The target was a high-potential iron-sulfur protein from Pseudomonadota, a small bacterial electron carrier. Its sequence was: MKPSRRIWLKNVAAGLAAAPWLARSAFAQAKASKEAMKYQDQPKDGQRCDTCTQFDPGAKPGAQGTCKVVDGPISPSGWCIAYVKKS

The site consisted mostly of loops, with a short stretch of helix, and offered a mix of exposed backbone, polar groups and nonpolar side chains. The binder was a nanobody, which began as: QVQLQESGGGLVQAGGSLRLSCAASRSLSNALYENWYRQPPGMQRELVATINIQGKTGYADSVKGRFTISRDRARNTVYLQMNSLKPEDTGVYYCNALYSRIGPPGAEYYWGQGTQVTVSS

The two are predicted to dock like this:
């Protein structure tokens, strides 16, 4: 028996209720361009994206990731003026 | 060092409006982000609104269409205009900003002390 649209909608709603903090984390600070944040693909004075609180790593070590505050793909060895060192 | 001071909180009836202000002790021209967070009673602090160096804004889904973040660089002040307030908007509202450092590269976050907003039904 194939599920109806009502059954499908119930399953979707139940999944959303299980992780309210994930829905909150989907809202993030609006990202700025690489140019506006003076992004570069190399470190600056020992600071680099993979030691920054803003960086979300890619799937594999060394792969490009993303940044909470800068648009586009981000090198783990990169840098920008919004750098904040992890504690 | 940057000091942030919120003002404009208070008690308001549901459906009403408030405008929060956040005065900064250092020029907003060095601010990369200005944010408003809130902490509802017994809950975690949550990001409510953000504005970046390019003027791009973002809002939590729960406040979209009701709240507006803005800034006045001449007055070194960030605002949160809150319209159509609901009891669930009750909480302590915090100003937060990311400033580029002077001298060494990188940036630091600064927090205000908070202002209470209470929305009665």
């Amino acid at each position: 028996m194939k599920p109806s649209r009502r059954i499908w909608l119930k399953n979707v709603a139940a999944g959303l209720a299980a992780a309210p903090w994930l829905a909150r984390s989907a809202f993030a600070q609006a990202k700025a361009s690489k140019e506006a944040m003076k992004y570069q693909d190399q470190p600056k004075d020992g600071q680099r994206c993979d030691t920054c609180t803003q960086f979300d790593p890619g799937a594999k070590p060394g792969a490009q990731g993303t940044c909470k505050v800068v648009d586009g793909p981000i090198s783990p060895s990169g840098w920008c003026i919004a750098y904040v060192k992890k504690s | 060092q940057v000091q942030l001071q919120e003002s404009g909180g208070g008690l308001v009836q549901a459906g009403g409006s408030l405008r929060l202000s956040c005065a900064a002790s250092r020029s907003l021209s060095n601010a990369l982000y200005e944010n408003w967070y809130r902490q509802p009673p017994g809950m975690q602090r949550e990001l409510v609104a953000t504005i970046n160096i390019q003027g791009k804004t973002g809002y939590a889904d729960s406040v979209k269409g009701r709240f507006t973040i803005s800034r006045d660089r001449a007055r070194n002040t960030v605002y949160l205009q809150m319209n159509s307030l609901k009891p669930e908007d009750t909480g302590v509202y915090y100003c937060n900003a990311l400033y580029s450092r002077i001298g060494p590269p990188g940036a630091e976050y600064y927090w205000g002390q908070g202002t209470q907003v209470t929305v009665s039904s």

On the target, the site took in the loop from F27 to S33, the helical A36 and M37, a patch of K44, D45, Q47 and W79, the stretch from I81 to V84, and also Q54 and V69. Positions are numbered sequentially along each chain, without an antibody scheme.

Nothing here was measured: the structures were predicted, and a computational model scored them to estimate changes in binding. Each design made swaps in the best nanobody so far, which we will call the baseline, and was compared with it.

## Design 1: T50L and L98Y

T50L in CDR2 and L98Y in CDR3 were together predicted to diminish binding sharply. Binder T50 had rested against target Q29, and binder L98 against target A82. The variant could not be placed reliably, so crowding by the larger side chains was only a possibility. The starting nanobody remained the baseline.

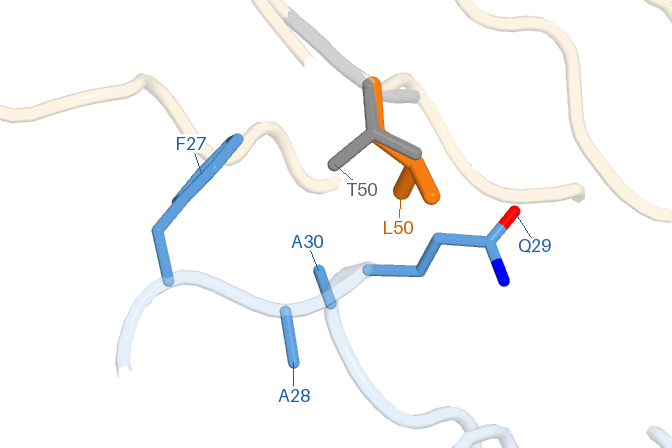
T50L overlaid on the earlier pose, with the old side chain gray, the new one orange, and target F27, A28, Q29 and A30 blue. Each close-up shows one of several predicted models, with close polar atoms joined by dashes; the text goes by what most predictions agree on, which may be fewer bonds.

## Design 2: N52D and R101K

Pairing N52D with R101K gave a much poorer predicted binder. Binder N52 had hydrogen-bonded to the backbone of target A30 and K31, while binder R101 only grazed target Q47. No dependable pose emerged. Aspartate cannot donate hydrogen bonds as asparagine does, which may have mattered here.

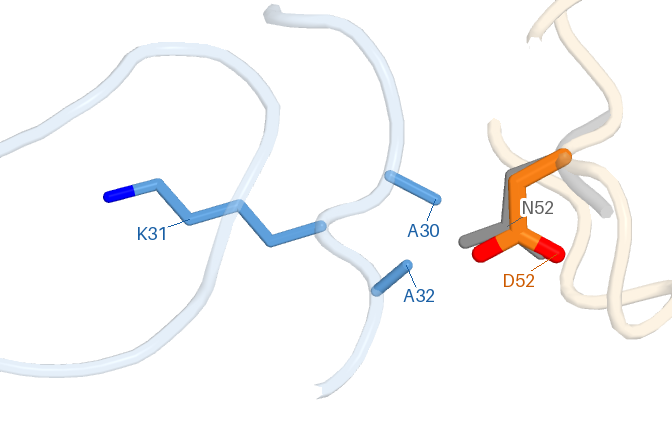
N52D overlaid on the earlier pose, beside target A30, K31 and A32.

## Design 3: T50K and S100L

The swaps T50K and S100L were predicted to boost binding. Binder K50 lay against target F27 and A30 instead of Q29. Binder S100 had lacked a steady partner, but leucine reached target I81, plausibly a favorable meeting of nonpolar side chains.

The pose also shifted. Binder Y33 gained a hydrogen bond to the backbone of target A32, while target Q29 lost its packing with binder Y33 and its hydrogen bond with binder N35. Neither swap could be credited alone, and both entered the baseline.

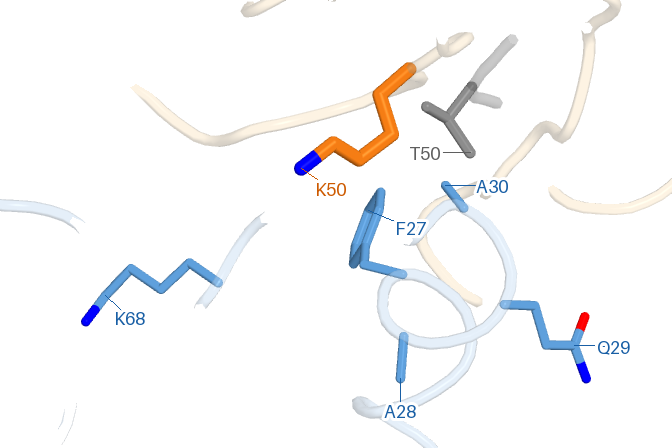
T50K with target F27, A28, Q29, A30 and K68.

## Design 4: L32Y and R101E

With L32Y in CDR1 and R101E in CDR3, the nanobody was far inferior by the score. Binder L32 had nestled among target M37, I81 and A82, whereas binder R101 merely brushed target Q47. The new pose was uncertain, but a large ring with a hydroxyl may have fitted that nonpolar patch poorly.

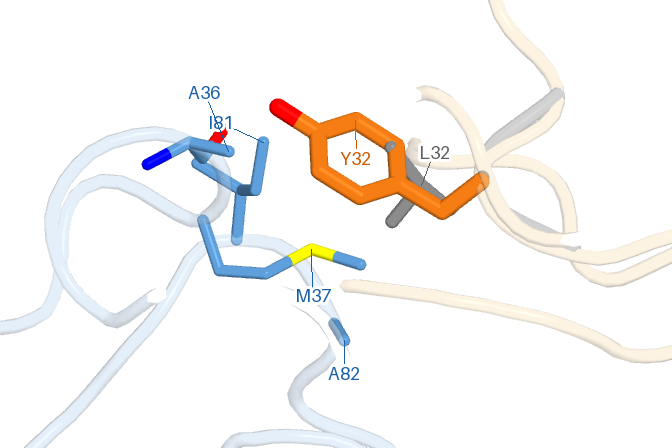
L32Y superimposed on the earlier pose, among target A36, M37, I81 and A82.

## Design 5: N52L and T57H

Next came N52L and T57H, a CDR2 pair predicted to be severely damaging. Binder L52 touched target A30, K31 and A32, but lacked asparagine's hydrogen bond to the A30 backbone. Binder position 57 stayed peripheral.

Elsewhere, binder Y109 gained packing against target Q54, but binder Y33 lost its hydrogen bonds to the backbone of target A30 and A32, along with its contact with target M37. Packing apparently could not replace polar contacts along this loop.

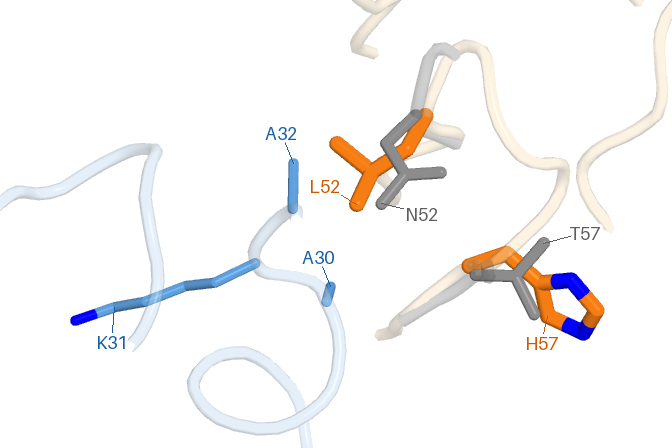
N52L and T57H beside target A30, K31 and A32.

## Design 6: K50T and A107S

Combining the reversal K50T with A107S produced a better predicted binder. Binder T50 kept lysine's contact with target F27 and exchanged target A30 for Q29. Binder S107, like the alanine, sat against target A82 and bonded backbone to backbone with target Y83, but it added a hydrogen bond to the backbone of target I81.

Serine supplies a hydroxyl with little extra bulk, which may have helped, though the reversal could also have contributed. This became the baseline, carrying S100L and A107S.

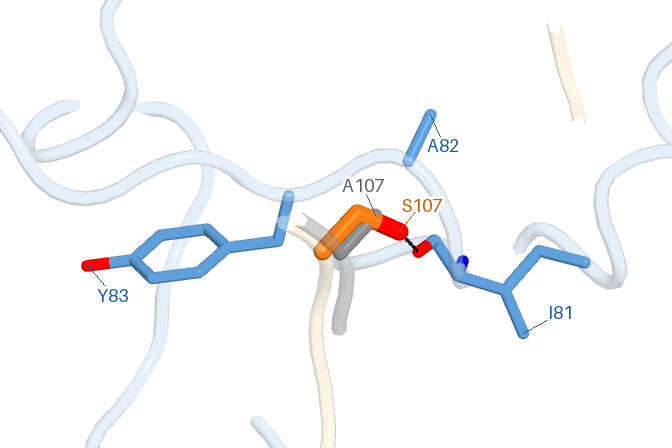
A107S with target I81, A82 and Y83, the old binder overlaid on the new pose.

## Design 7: L32M and G58L

L32M together with G58L was predicted to diminish binding greatly, and no trustworthy pose was found. Methionine preserved the nonpolar character of binder L32, the partner of target M37, I81 and A82, but changed its shape. Binder G58 had skimmed target F27 and perhaps had no room for a side chain. Either swap could have been responsible.

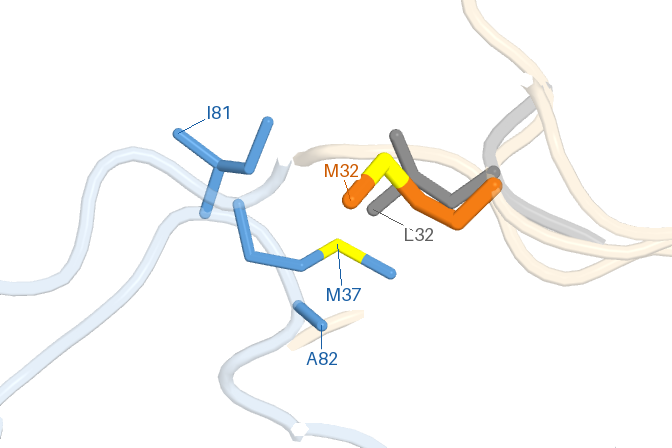
L32M placed on the earlier pose, near target M37, I81 and A82.

## Design 8: N35F and L98W

The aromatic swaps N35F and L98W made a far poorer predicted binder. In the baseline, binder N35 again hydrogen-bonded to target Q29 and also packed against it, while binder L98 met target A82. The variant had no reliable placement. Phenylalanine could not supply that hydrogen bond, and either ring may have been too bulky.

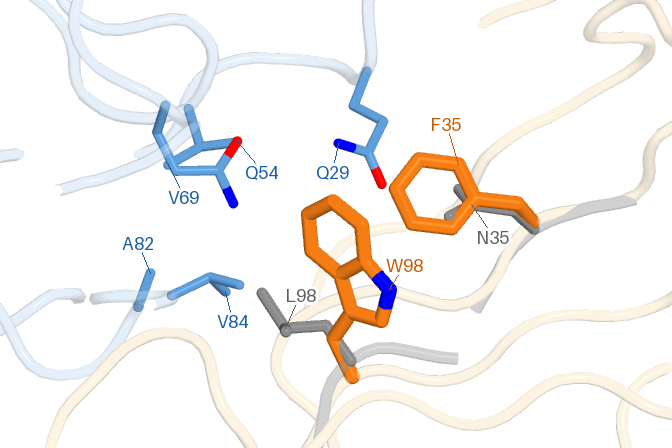
L98W and N35F overlaid on the earlier pose, with target Q29, Q54, V69, A82 and V84.

## Design 9: N35D and G106E

Adding negative charge through N35D and G106E was predicted to be highly damaging. The pose moved, and binder D35 formed a salt bridge with target R24 in place of the contacts with target Q29. Binder position 106 remained marginal.

Meanwhile, binder Y33 lost its hold on target A30 and M37. Notice that the new salt bridge seemingly did not make up for what was disturbed around it.

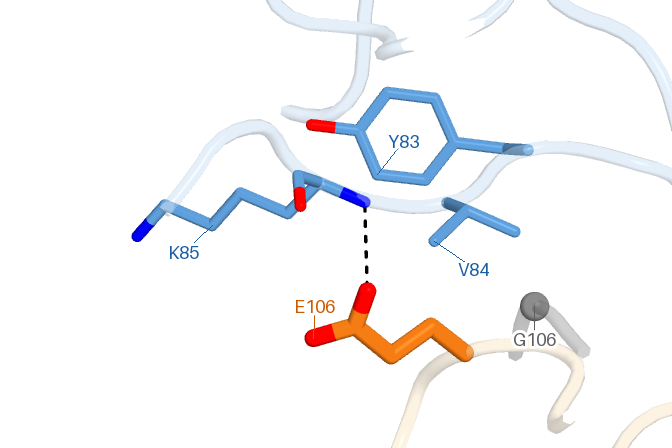
G106E near target Y83, V84 and K85, the old binder overlaid on the new pose.

## Design 10: Q54I and S107Y

A nanobody bearing Q54I and S107Y was markedly inferior by the score, and its pose was unresolved. Binder Q54 had lain against target A32 and A36 and hydrogen-bonded to the backbone and side chain of target S33. Isoleucine's side chain cannot make such bonds, and tyrosine may have been too large for serine's place beside target I81 and A82.

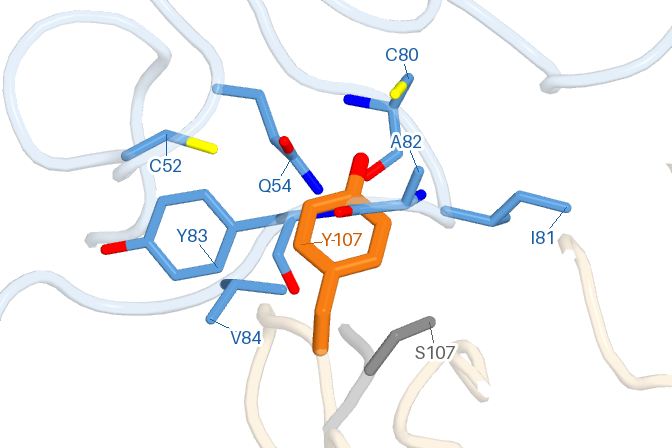
S107Y on the earlier pose, with target residues including Q54, I81, A82 and Y83.

## Design 11: K56D and G58I

K56D and G58I were predicted to diminish binding steeply. Binder K56 had leaned on target A30, and binder G58 had scarcely reached target F27. With no credible new pose, these light contacts did not explain so large a drop, although both designs that replaced this glycine fared badly.

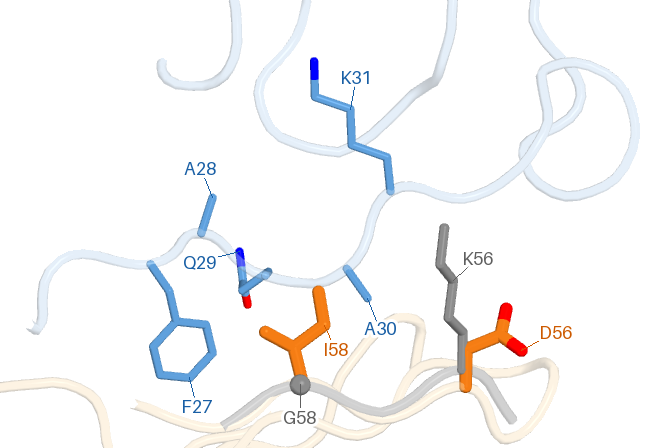
G58I and K56D superimposed on the earlier pose, along target F27 to K31.

## Design 12: Y33H and Q54F

Y33H with Q54F yielded a poorer predicted binder, though the drop was less severe than in the preceding design. Binder Y33 had contacted target Q29, A30, M37 and V69, hydrogen-bonding to the backbone of A30 and V69. Histidine only brushed V69, probably lacking tyrosine's reach. Binder F54 still met target A36, but gave up the packing with target A32 and the hydrogen bonds to target S33.

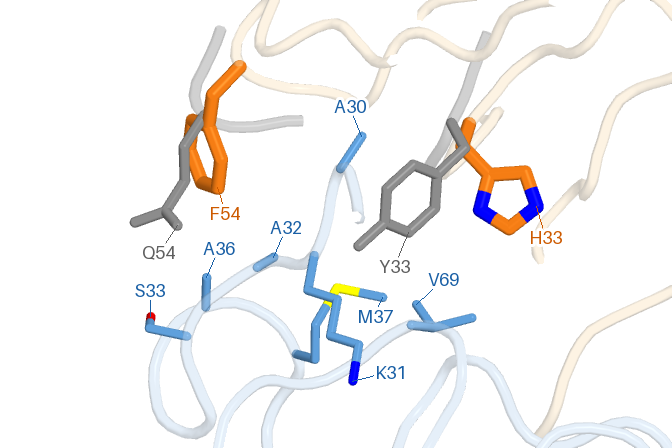
Y33H and Q54F with target A30 to S33, A36, M37 and V69.

## Design 13: P105Y and Y109F

In CDR3, P105Y and Y109F were predicted to be very damaging. Binder Y105 retained proline's contacts with target K44, D45 and W79, and its backbone still bonded to target Q47, but the packing against Q47 disappeared.

Binder F109 stayed on target V84 but, lacking the hydroxyl, lost the hydrogen bonds to target Q29 and Q54. That polar loss was a plausible cause, as was removing proline's rigidity from the loop.

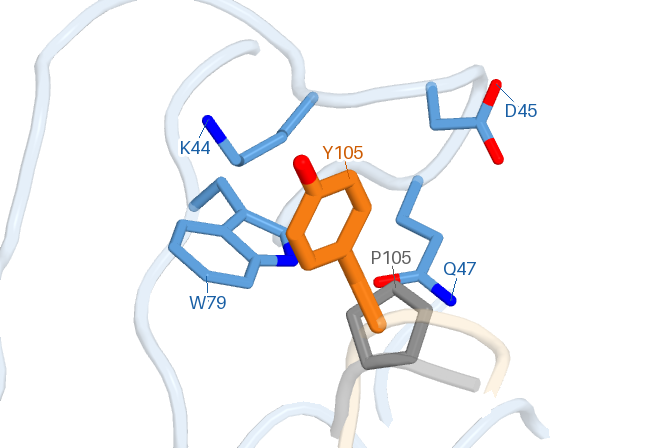
P105Y against target K44, D45, Q47 and W79.

## Design 14: N52D and P105N

N52D returned alongside P105N, and the result was a much poorer predicted binder with no convincing pose. Binder N52 had bonded to the backbone of target A30 and K31, and binder P105 had fitted against target K44, D45, Q47 and W79. Losing either a hydrogen-bond donor or a compact, rigid ring could have accounted for it.

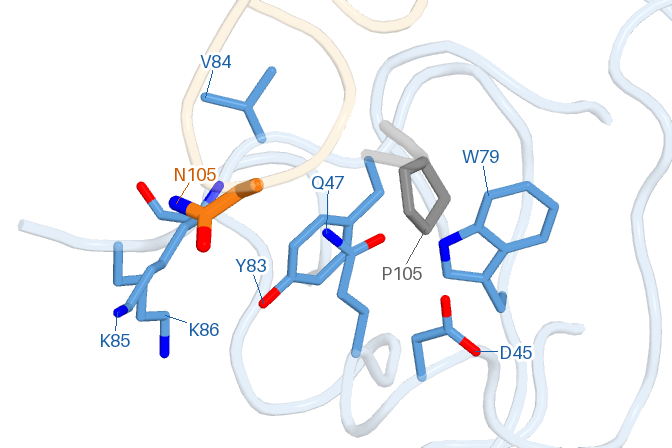
P105N overlaid on the earlier pose, with target D45, Q47, W79 and Y83 to K86.

## Design 15: Y33N and S107L

Y33N plus S107L left the nanobody greatly inferior by the score, and its placement was uncertain. Asparagine was probably too short to span target Q29, A30, M37 and V69 as tyrosine had. Leucine added bulk beside target A82 and removed the hydroxyl that had bonded to the backbone of target I81.

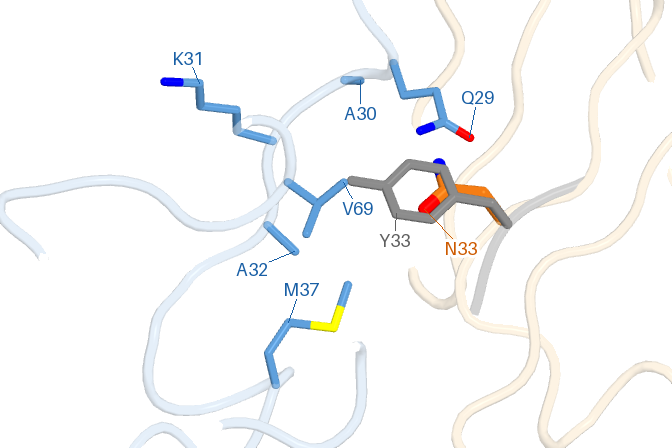
Y33N placed on the earlier pose, among target Q29 to A32, M37 and V69.

## Design 16: L32G and Y59G

Removing side chains with L32G and Y59G was predicted to diminish binding heavily. The nanobody adopted a different pose, in which binder G32 had left target M37, I81 and A82 and only grazed V84. Binder position 59, previously at the edge of target F27, bonded backbone to backbone with target A36. The rearrangement suggested that leucine had helped seat the nanobody, though added flexibility may also have contributed.

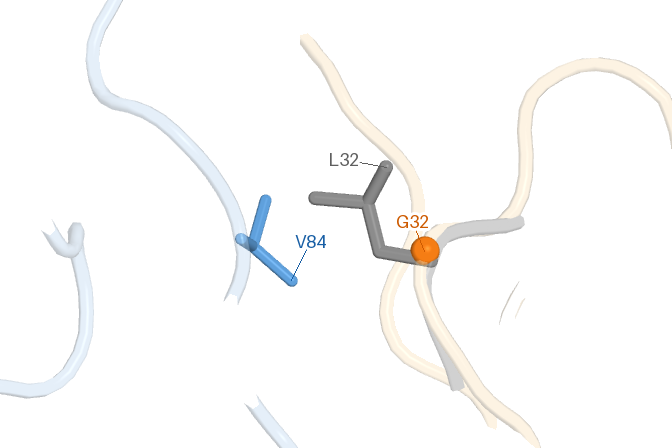
L32G near target V84, the old binder overlaid on the new pose.

## Design 17: L32H and T50S

L32H and T50S were predicted to be strongly damaging, with no well-supported pose. Histidine put a polar ring at the position that had faced target M37, I81 and A82, a likely mismatch. Serine lacked a methyl group that may have helped binder T50 pack against target F27 and Q29.

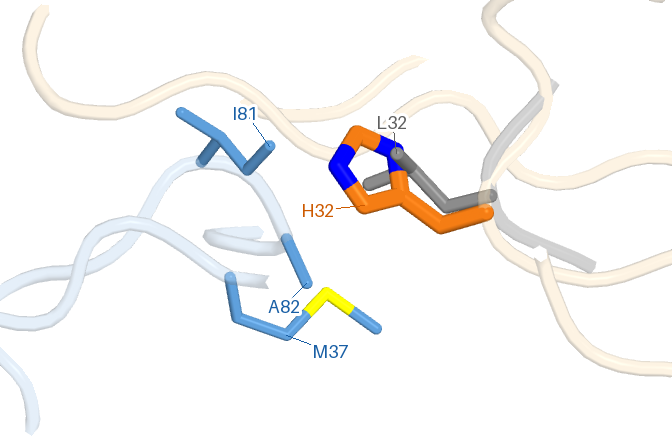
L32H superimposed on the earlier pose, beside target M37, I81 and A82.

## What the predictions favored

The best nanobody was design 6. It differed from the start only by S100L and A107S, yet was a far better predicted binder, with a confidently modelled interface. Its sequence was: QVQLQESGGGLVQAGGSLRLSCAASRSLSNALYENWYRQPPGMQRELVATINIQGKTGYADSVKGRFTISRDRARNTVYLQMNSLKPEDTGVYYCNALYLRIGPPGSEYYWGQGTQVTVSS

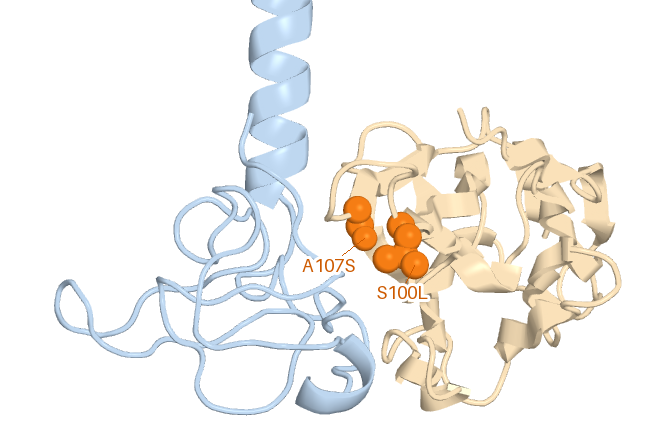
The whole final complex, with the target pale blue, the binder pale orange, and the S100L and A107S side chains as orange spheres.

So what did this target want? Because the swaps came in pairs, preferences at single positions remained inferences. Around target M37, I81 and A82, the predictions favored aliphatic side chains: binder L32, I53, L98 and L100. Nearby, they favored a small hydroxyl-bearing residue, binder S107, against the target backbone, and the compact binder P105 beside target Q47 and W79.

Along target Q29 to S33, they favored hydrogen-bonding side chains: the amides of binder N35, N52 and Q54, and the tyrosines at binder positions 33 and 109. Binder position 50 ended as threonine against target F27 and Q29, although lysine also appeared in an improved design.

The predictions argued against stripping out those hydrogen-bonding groups, turning the asparagines into aspartates, replacing binder L32 or P105, or adding large side chains at binder positions 58, 98 and 107. The favored design kept the central contacts and added a little nonpolar packing and a hydrogen bond beside them.